Designing a minibinder for a Xanthomonadales response regulator

The target is a response regulator from a Xanthomonadales bacterium.

Target sequence: MTVPLLRSQAAILVVDDDPDILDLVEILVSEAGLQPHCHADGDSALAALDRGDCEPALALLDILMPVMDGHELADALRQRRPQLPILFVSGFSPRRVSISDEGGPTALLHKPFRPQQLLEQIRLLLEQV

Starting binder sequence: SPFDELVDVIYNIIKRKSEEAGLDEEDVEELFSELAEVRKSGSLGDLIRVYKKFKRLMREREEEQERRQ

Here is the predicted structure of the unmutated complex.
Amino acid sequence: MTVPLLRSQAAILVVDDDPDILDLVEILVSEAGLQPHCHADGDSALAALDRGDCEPALALLDILMPVMDGHELADALRQRRPQLPILFVSGFSPRRVSISDEGGPTALLHKPFRPQQLLEQIRLLLEQV
Amino acid sequence: SPFDELVDVIYNIIKRKSEEAGLDEEDVEELFSELAEVRKSGSLGDLIRVYKKFKRLMREREEEQERRQ
Repeated sequence: MTVPLLRSQAAILVVDDDPDILDLVEILVSEAGLQPHCHADGDSALAALDRGDCEPALALLDILMPVMDGHELADALRQRRPQLPILFVSGFSPRRVSISDEGGPTALLHKPFRPQQLLEQIRLLLEQV
Repeated sequence: SPFDELVDVIYNIIKRKSEEAGLDEEDVEELFSELAEVRKSGSLGDLIRVYKKFKRLMREREEEQERRQ
């Protein structure tokens, strides 16, 4: 008997320089039956992707991060995986997120977010792929 | 509030899984007491710490059950 595993163990790349947010998202994603791959910065996330340590079904990116912000990271991810769904998370950003549909699905979630909001956005983006 | 909702989510996860695993009642009562303090403090770091303590207790319970087999 073959058990369908589509989307039940989908890998979610999570990048946020706030360790408490990173831990919270890891908890919520894991409890939803998904596989979180968490990184504190974009360089670490890109290195893991390049080594083949992660094949993400979706990237969840904080926008305001030092050195490489979420927009720069999204561009780098989309160069490697052009159709990768991206969910941006923003507390306050003087830089507006310009939603371009030239790549894969893109959405924005504002901090503070409710647990159900996060999981619903992830679900919606995963269904578009 | 959004933080209270996070605490409620964590509380419900702990309650459900601790009952399924049969965690020691005293340990569970301590976890819920700590969550009540977290709700007062509003500290996300403290919320995460309580959850990690719960995960450690669950791991210890699983290992105990494996040894009894």

All structures and binding outcomes here are computed predictions, and none has been tested by experiment.

Design 1. Problem: What happens when P2L, I10M and I13L are made in helix 1 of the starting binder? Solution: The substitutions are predicted to impair binding greatly. At the start, binder P2 rests against target P112, I10 grazes target I27, and I13 lies against target E31. The variant cannot be placed reliably, so its contacts are unknown. All the new side chains are nonpolar, which suggests that hydrophobicity alone is not enough. The starting binder remains the current lead.

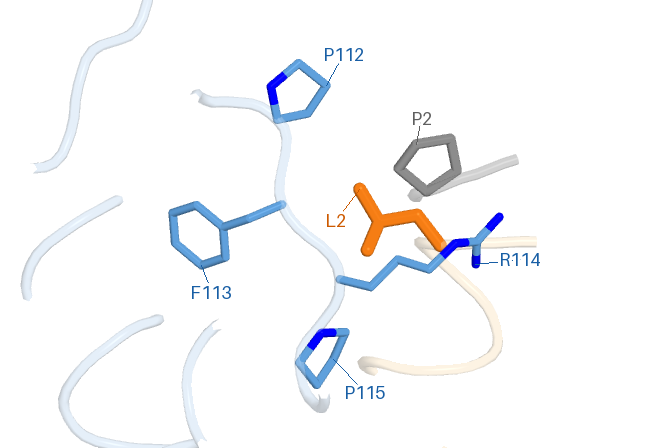
P2L beside target P112, F113, R114 and P115, with the old side chain gray, the new one orange and target residues blue. Each close-up shows one of several predicted models, with close polar atoms joined by dashes; the text follows the consensus of the predictions, so the two can differ.

Design 2. Problem: How does the binder fare with P2R and K17G in helix 1 and K52R in helix 3? Solution: The result is a large predicted loss, and the lead stands. Binder P2 touches target P112, while K17 and K52 form salt bridges with target E31 and D23. No dependable binding arrangement emerges for the variant. Glycine cannot keep the E31 bridge and tends to weaken helices, and R2 may put positive charge near target R114.

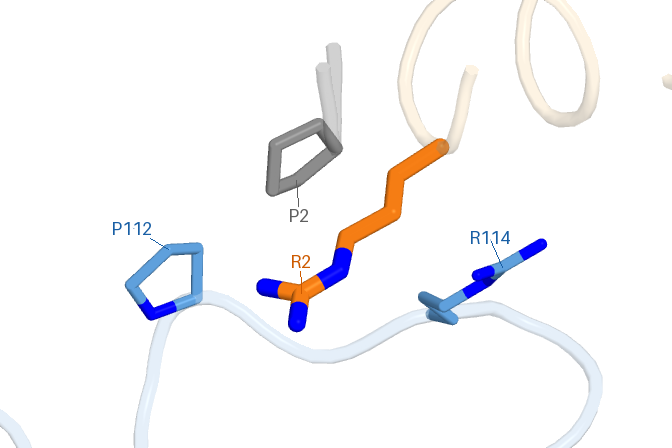
P2R with target P112 and R114.

Design 3. Problem: What do L44F and K52N, both in helix 3, do to binding? Solution: They are predicted to be highly damaging and are dropped. In the current lead, binder L44 sits against target D20, and K52 pairs with target D23. The variant's position is uncertain, but asparagine is too short and lacks the charge to replace that lysine. The rigid phenylalanine ring may also fit less well than leucine.

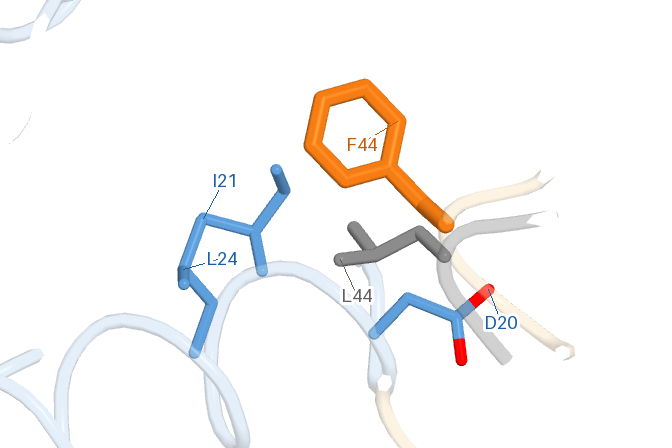
L44F with target D20, I21 and L24.

Design 4. Problem: What follows from K17R in helix 1 together with G45M in helix 3? Solution: The pair is predicted to impair binding, so the lead is unchanged. Binder K17 bridges to target E31, and G45 only brushes target D20. Arginine keeps the positive charge, whereas methionine adds bulk where there was no side chain. Crowding near D20 is conceivable, but with no reliable model of the complex, neither substitution can be singled out.

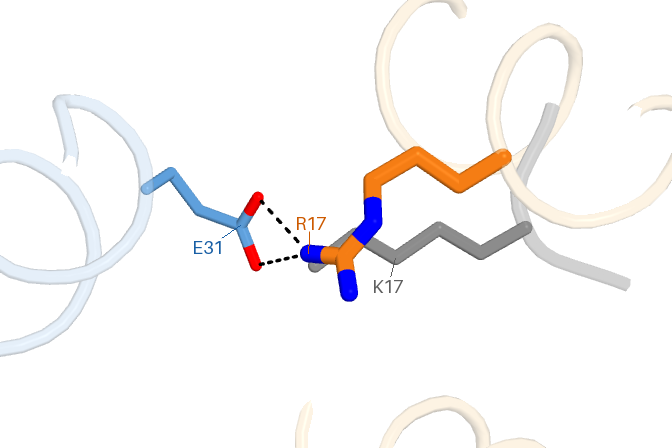
K17R with target E31.

Design 5. Problem: What is the effect of E5R in helix 1 and K52E in helix 3? Solution: A large predicted loss rules this design out. Binder E5 lies along target R114 and forms a salt bridge with it, while K52 does its charge pairing with target D23. Reversing both charges would set arginine against arginine and glutamate against aspartate. Repulsion is a reasonable inference, although the variant finds no trustworthy placement.

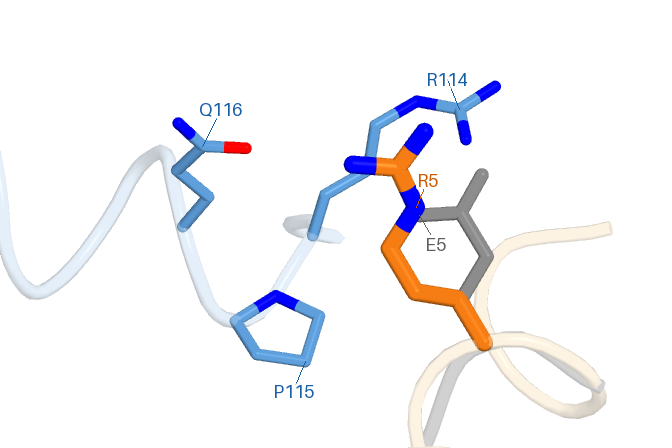
E5R, overlaid on the earlier design's pose, with target R114, P115 and Q116.

Design 6. Problem: How do E5Y in helix 1 and L44A and K52I in helix 3 compare with the current lead? Solution: They are predicted to impair binding severely and are not kept. The variant's contacts cannot be read with confidence. Tyrosine and isoleucine lack the charges that binder E5 and K52 offer to target R114 and D23, and alanine has less reach than L44 toward target D20. The loss may be spread across both helices.

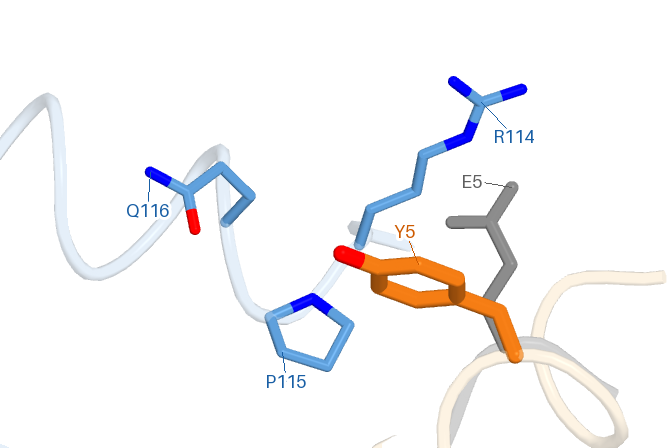
E5Y with target R114, P115 and Q116.

Design 7. Problem: What comes of combining E5N and K17L in helix 1? Solution: The combination is predicted to be very damaging, and the lead holds. Binder E5 and K17 tie opposite ends of this helix to target R114 and E31. Asparagine can hydrogen-bond and leucine suits a helix, but neither can make a salt bridge. Losing those ties may explain why the variant has no well-defined place on the target.

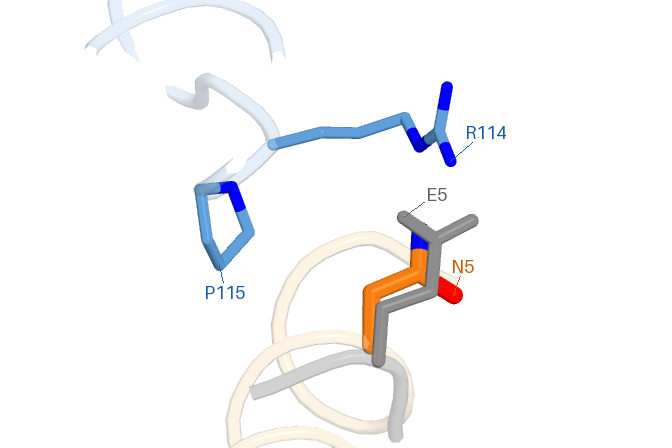
E5N with target R114 and P115.

Design 8. Problem: How does helix 1 respond to E5D and I10E? Solution: This is a large predicted loss, and both substitutions are discarded. Binder E5 reaches target R114, and I10 sits at the edge of target I27. Aspartate keeps the charge on a shorter side chain, while E10 would bring an acid beside a hydrophobic residue. Either could hurt, and the predicted complex is too uncertain to separate them.

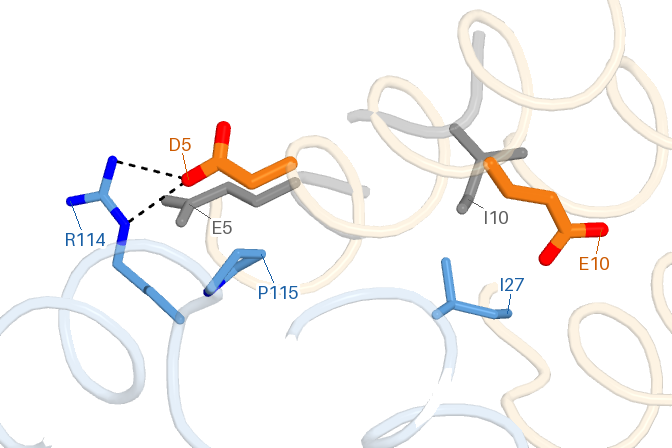
E5D and I10E with target I27, R114 and P115.

Design 9. Problem: What if E5D is joined instead by I10V in helix 1 and I48V in helix 3? Solution: The set is predicted to impair binding and is not adopted. Each side chain loses a carbon: binder E5 facing target R114, I10 near target I27, and I48 against target D23 and L24. The new contacts are unresolved. The loss is smaller than in design 8, perhaps because position 10 stays nonpolar, though position 48 also differs.

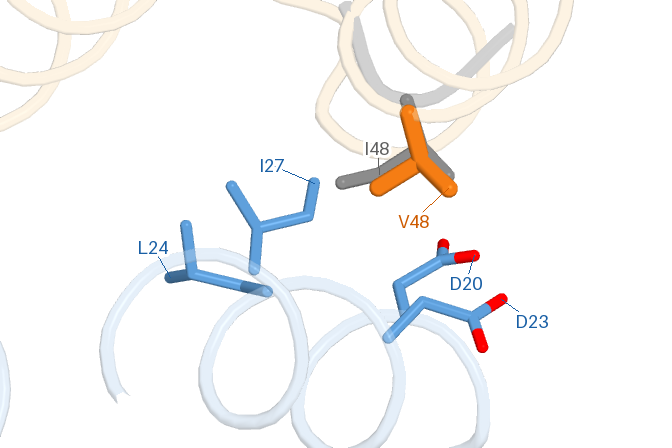
I48V with target D20, D23, L24 and I27.

Design 10. Problem: What results from P2V in helix 1 and D46E in helix 3? Solution: The pair is predicted to improve binding and becomes the current lead. Binder P2 touched target P112, whereas V2 settles against target R114, the partner of binder E5. A small branched side chain may suit the nonpolar stretch of that arginine. Position 46 has no lasting target contact before or after, but glutamate could help by favoring the helix, so the credit cannot be assigned.

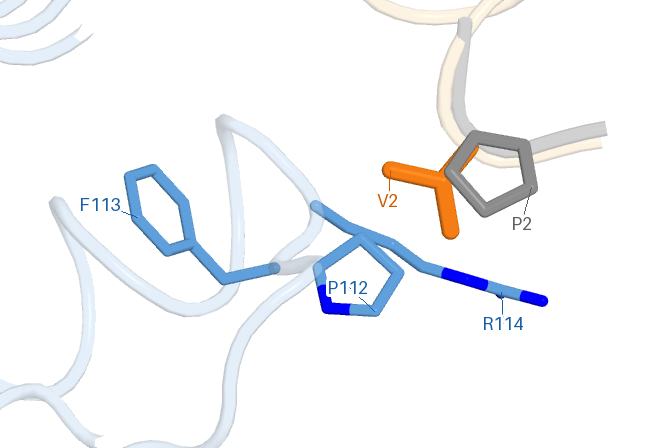
P2V with target P112, F113 and R114.

Design 11. Problem: How does the current lead take V2K and R16K in helix 1 with K52V in helix 3? Solution: The predicted loss is large, and the lead is retained. There, binder V2 contacts target R114, R16 bridges to target E31, and K52 bridges to target D23. The variant cannot be positioned dependably. K16 preserves its charge, but K2 may be repelled by R114, and V52 cannot supply a positive partner for D23.

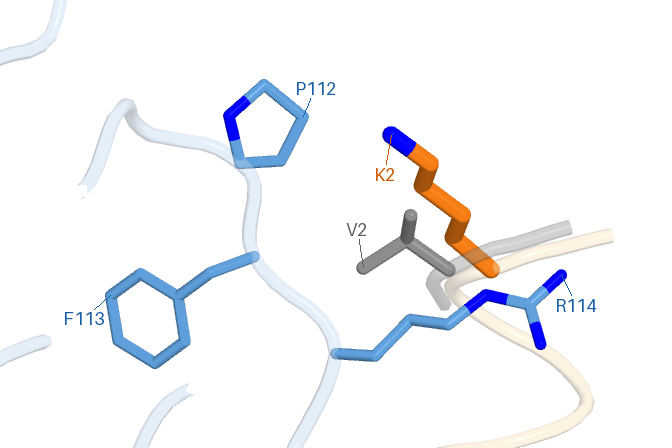
V2K with target P112, F113 and R114.

Design 12. Problem: What do E5Q and K17N in helix 1 change? Solution: They are predicted to be strongly damaging, so neither is carried forward. Binder Q5 still lies along target R114, but a hydrogen bond replaces the salt bridge. N17 loses the bridge that K17 made with target E31 and has no consistent target contact. Together with design 7, this suggests that neutral side chains are poor replacements for this pair of charges.

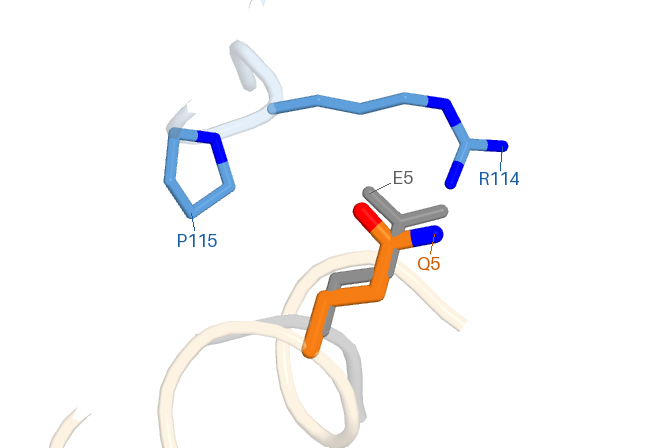
E5Q with target R114 and P115.

Design 13. Problem: What is the outcome of V2L and L6A in helix 1 plus I48L in helix 3? Solution: They are predicted to impair binding greatly, leaving the lead in place. Binder V2 meets target R114, L6 nestles against target L24 and P115, and I48 contacts target D23 and L24. No reliable arrangement is found for the variant. Alanine could leave a gap between L24 and P115, and the new leucines may be the wrong shape for their sites.

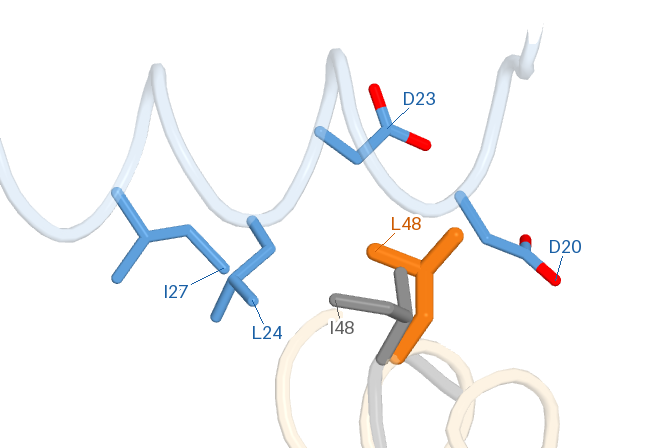
I48L, overlaid on the earlier design's pose, with target D20, D23, L24 and I27.

Design 14. Problem: How do V2D and E5Q in helix 1 perform together? Solution: They give a large predicted loss and are set aside. Unlike V2, which presses against target R114, binder D2 only skims target P112 and R114. Q5 stays in contact with R114 but loses the salt bridge. Moving the negative charge from position 5 to position 2 therefore does not appear to recreate that interaction.

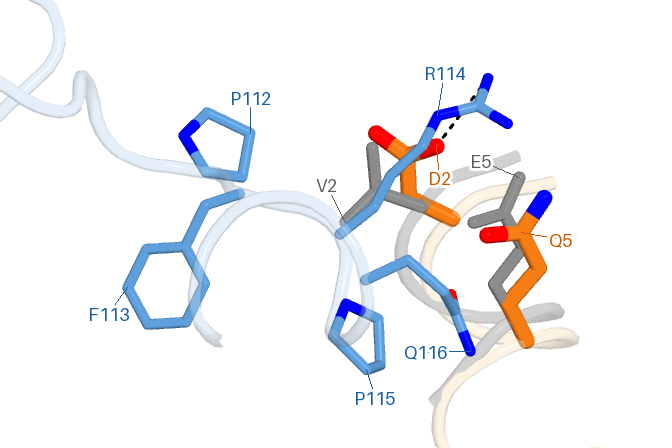
V2D and E5Q with target P112, F113, R114, P115 and Q116.

Design 15. Problem: What happens with L6Q in helix 1 and I48V in helix 3? Solution: These substitutions are predicted to be advantageous, and both enter the current lead. Binder Q6 keeps leucine's contacts with target L24 and P115 and adds a hydrogen bond to the backbone of target F113. Its amide seems to satisfy a polar group that leucine cannot. V48 keeps target D23 but gives up L24, while binder L44 gains contact with target I21. I48V also appeared in design 9, a predicted loss, so its own contribution is unclear.

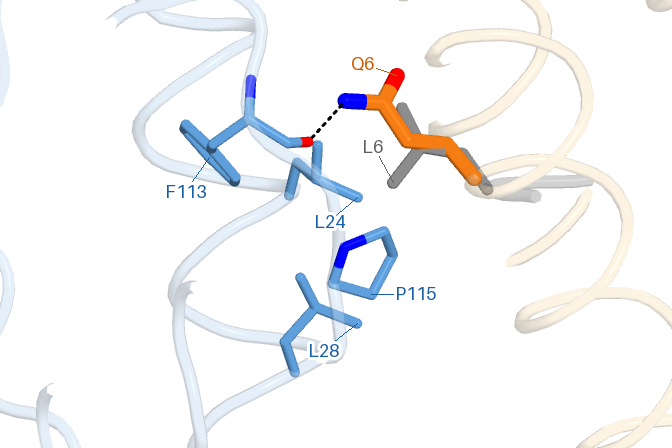
L6Q with target L24, L28, F113 and P115.

Design 16. Problem: What is the effect of Q6E in helix 1 with Y51D in helix 3? Solution: The pair is predicted to be severely damaging, and the lead stays. Binder Q6 hydrogen-bonds to the target F113 backbone, and Y51 covers target I27 while hydrogen-bonding to target E31. The variant's placement is unreliable. Glutamate lacks glutamine's hydrogen-bond donor and would carry charge toward target L24, while D51 would face a hydrophobic residue with acidic neighbors.

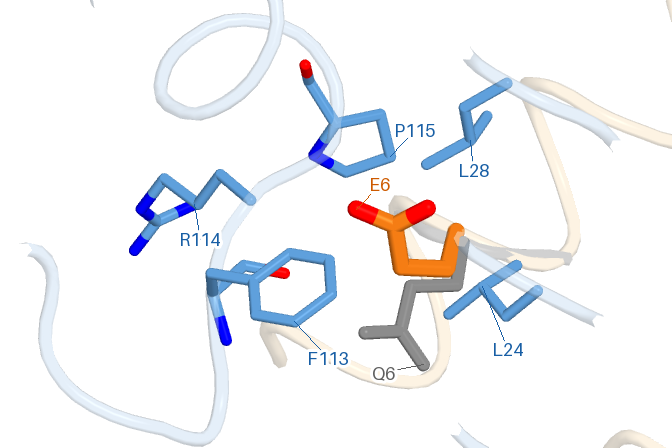
Q6E, overlaid on the earlier design's pose, with target L24, L28, F113, R114 and P115.

Design 17. Problem: How does the binder fare with V9A in helix 1, S33A in helix 2 and Y51I in helix 3? Solution: A predicted gain makes this the current lead, with all three substitutions kept. Binder I51 gives up tyrosine's hydrogen bond to target E31 but touches target L24 as well as I27. A9 retains contact with target P115, and position 33 stays out of the interface. Binder I13 and F54 now also meet I27, and V48 reaches target D20. Smaller side chains may let the helices sit closer, though no substitution is tested alone.

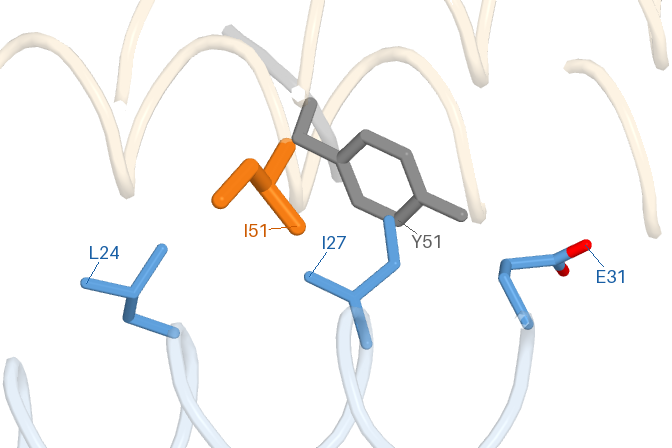
Y51I with target L24, I27 and E31.

Design 18. Problem: What follows from A9D and K17E in helix 1 and I51L in helix 3? Solution: They are predicted to impair binding greatly and are not retained. Binder D9 keeps target P115 and adds a salt bridge to target R114, and K52 gains close contact with target D23. However, E17 puts a like charge beside target E31 in place of a salt bridge, and L51 holds target I27 but loses L24. Binder V2, Q6 and I13 also lose contact with target R114, L24 and I27, respectively. The new bridge apparently cannot offset the repulsion and looser fit.

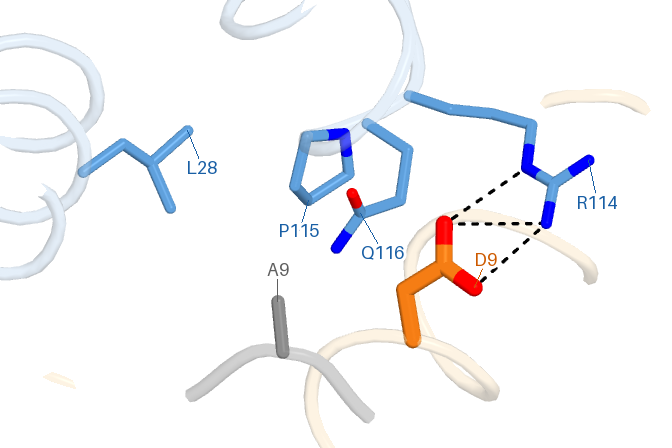
A9D with target L28, R114, P115 and Q116.

Design 19. Problem: What do Q6S in helix 1 and L44Y and I51F in helix 3 bring? Solution: They bring a large predicted loss, and the lead is unchanged. Binder S6 scarcely reaches target L24 and P115 and lacks the hydrogen bond to target F113. Y44 keeps target I21 and L24 but loses D20, while F51 keeps target I27 but loses L24. Binder F54 leaves I27, and the bridge from binder K55 to target E26 disappears. Serine seems too short, and the rings may displace helix 3.

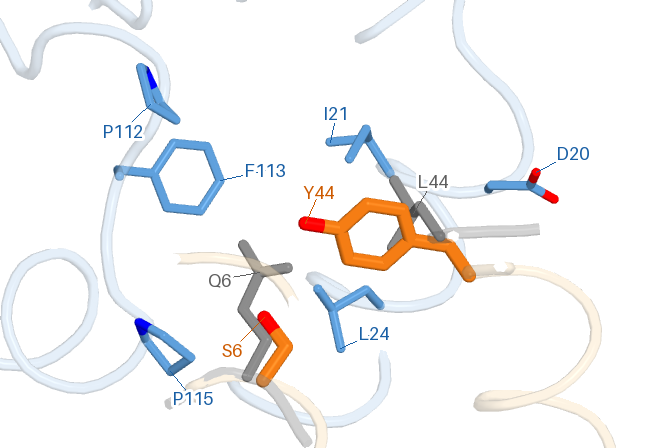
L44Y and Q6S with target D20, I21, L24, P112, F113 and P115.

The best design overall is design 17, which carries P2V, L6Q, V9A, S33A, D46E, I48V and Y51I. It has a confidently modelled interface and is predicted to bind far better than the starting binder.

Final binder sequence: SVFDEQVDAIYNIIKRKSEEAGLDEEDVEELFAELAEVRKSGSLGELVRVIKKFKRLMREREEEQERRQ

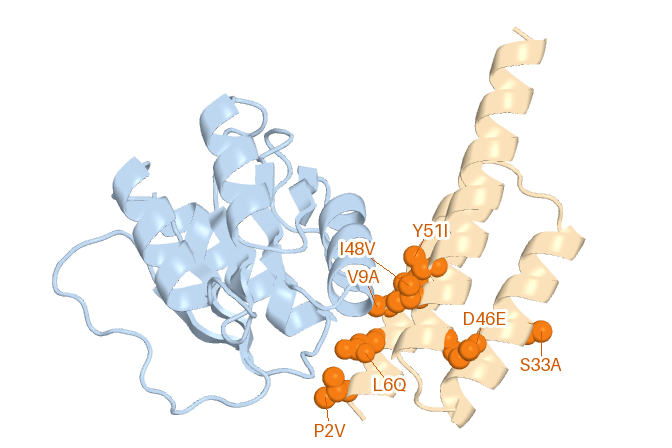
The whole final complex, with the target pale blue, the binder pale orange and side chains that differ from the start as orange spheres.

Against this target, the predictions favor a closely fitted, mostly nonpolar center bordered by complementary charges. Because substitutions always come in groups, the preference at any one position is an inference.

Along the target's P112 to P115 stretch, the favored binder has a compact valine at position 2, glutamate at 5 for R114, glutamine at 6 for both L24 and the F113 backbone, and a small nonpolar residue at 9 against P115. Over the target helix, aliphatic L44, V48 and I51 cover D20, I21, D23, L24 and I27, with binder I13 and F54 closing around I27. The acidic rim calls for long positive side chains: binder R16 and K17 for target E31, K52 for D23, and K55 for E26.

The predictions argue against neutralizing or reversing the charges at binder positions 5, 17 and 52, and against placing charge at 2, 6 or 51. Very short side chains at 6, phenylalanine or tyrosine at 44, and leucine or phenylalanine at 51 also appear only in predicted losses.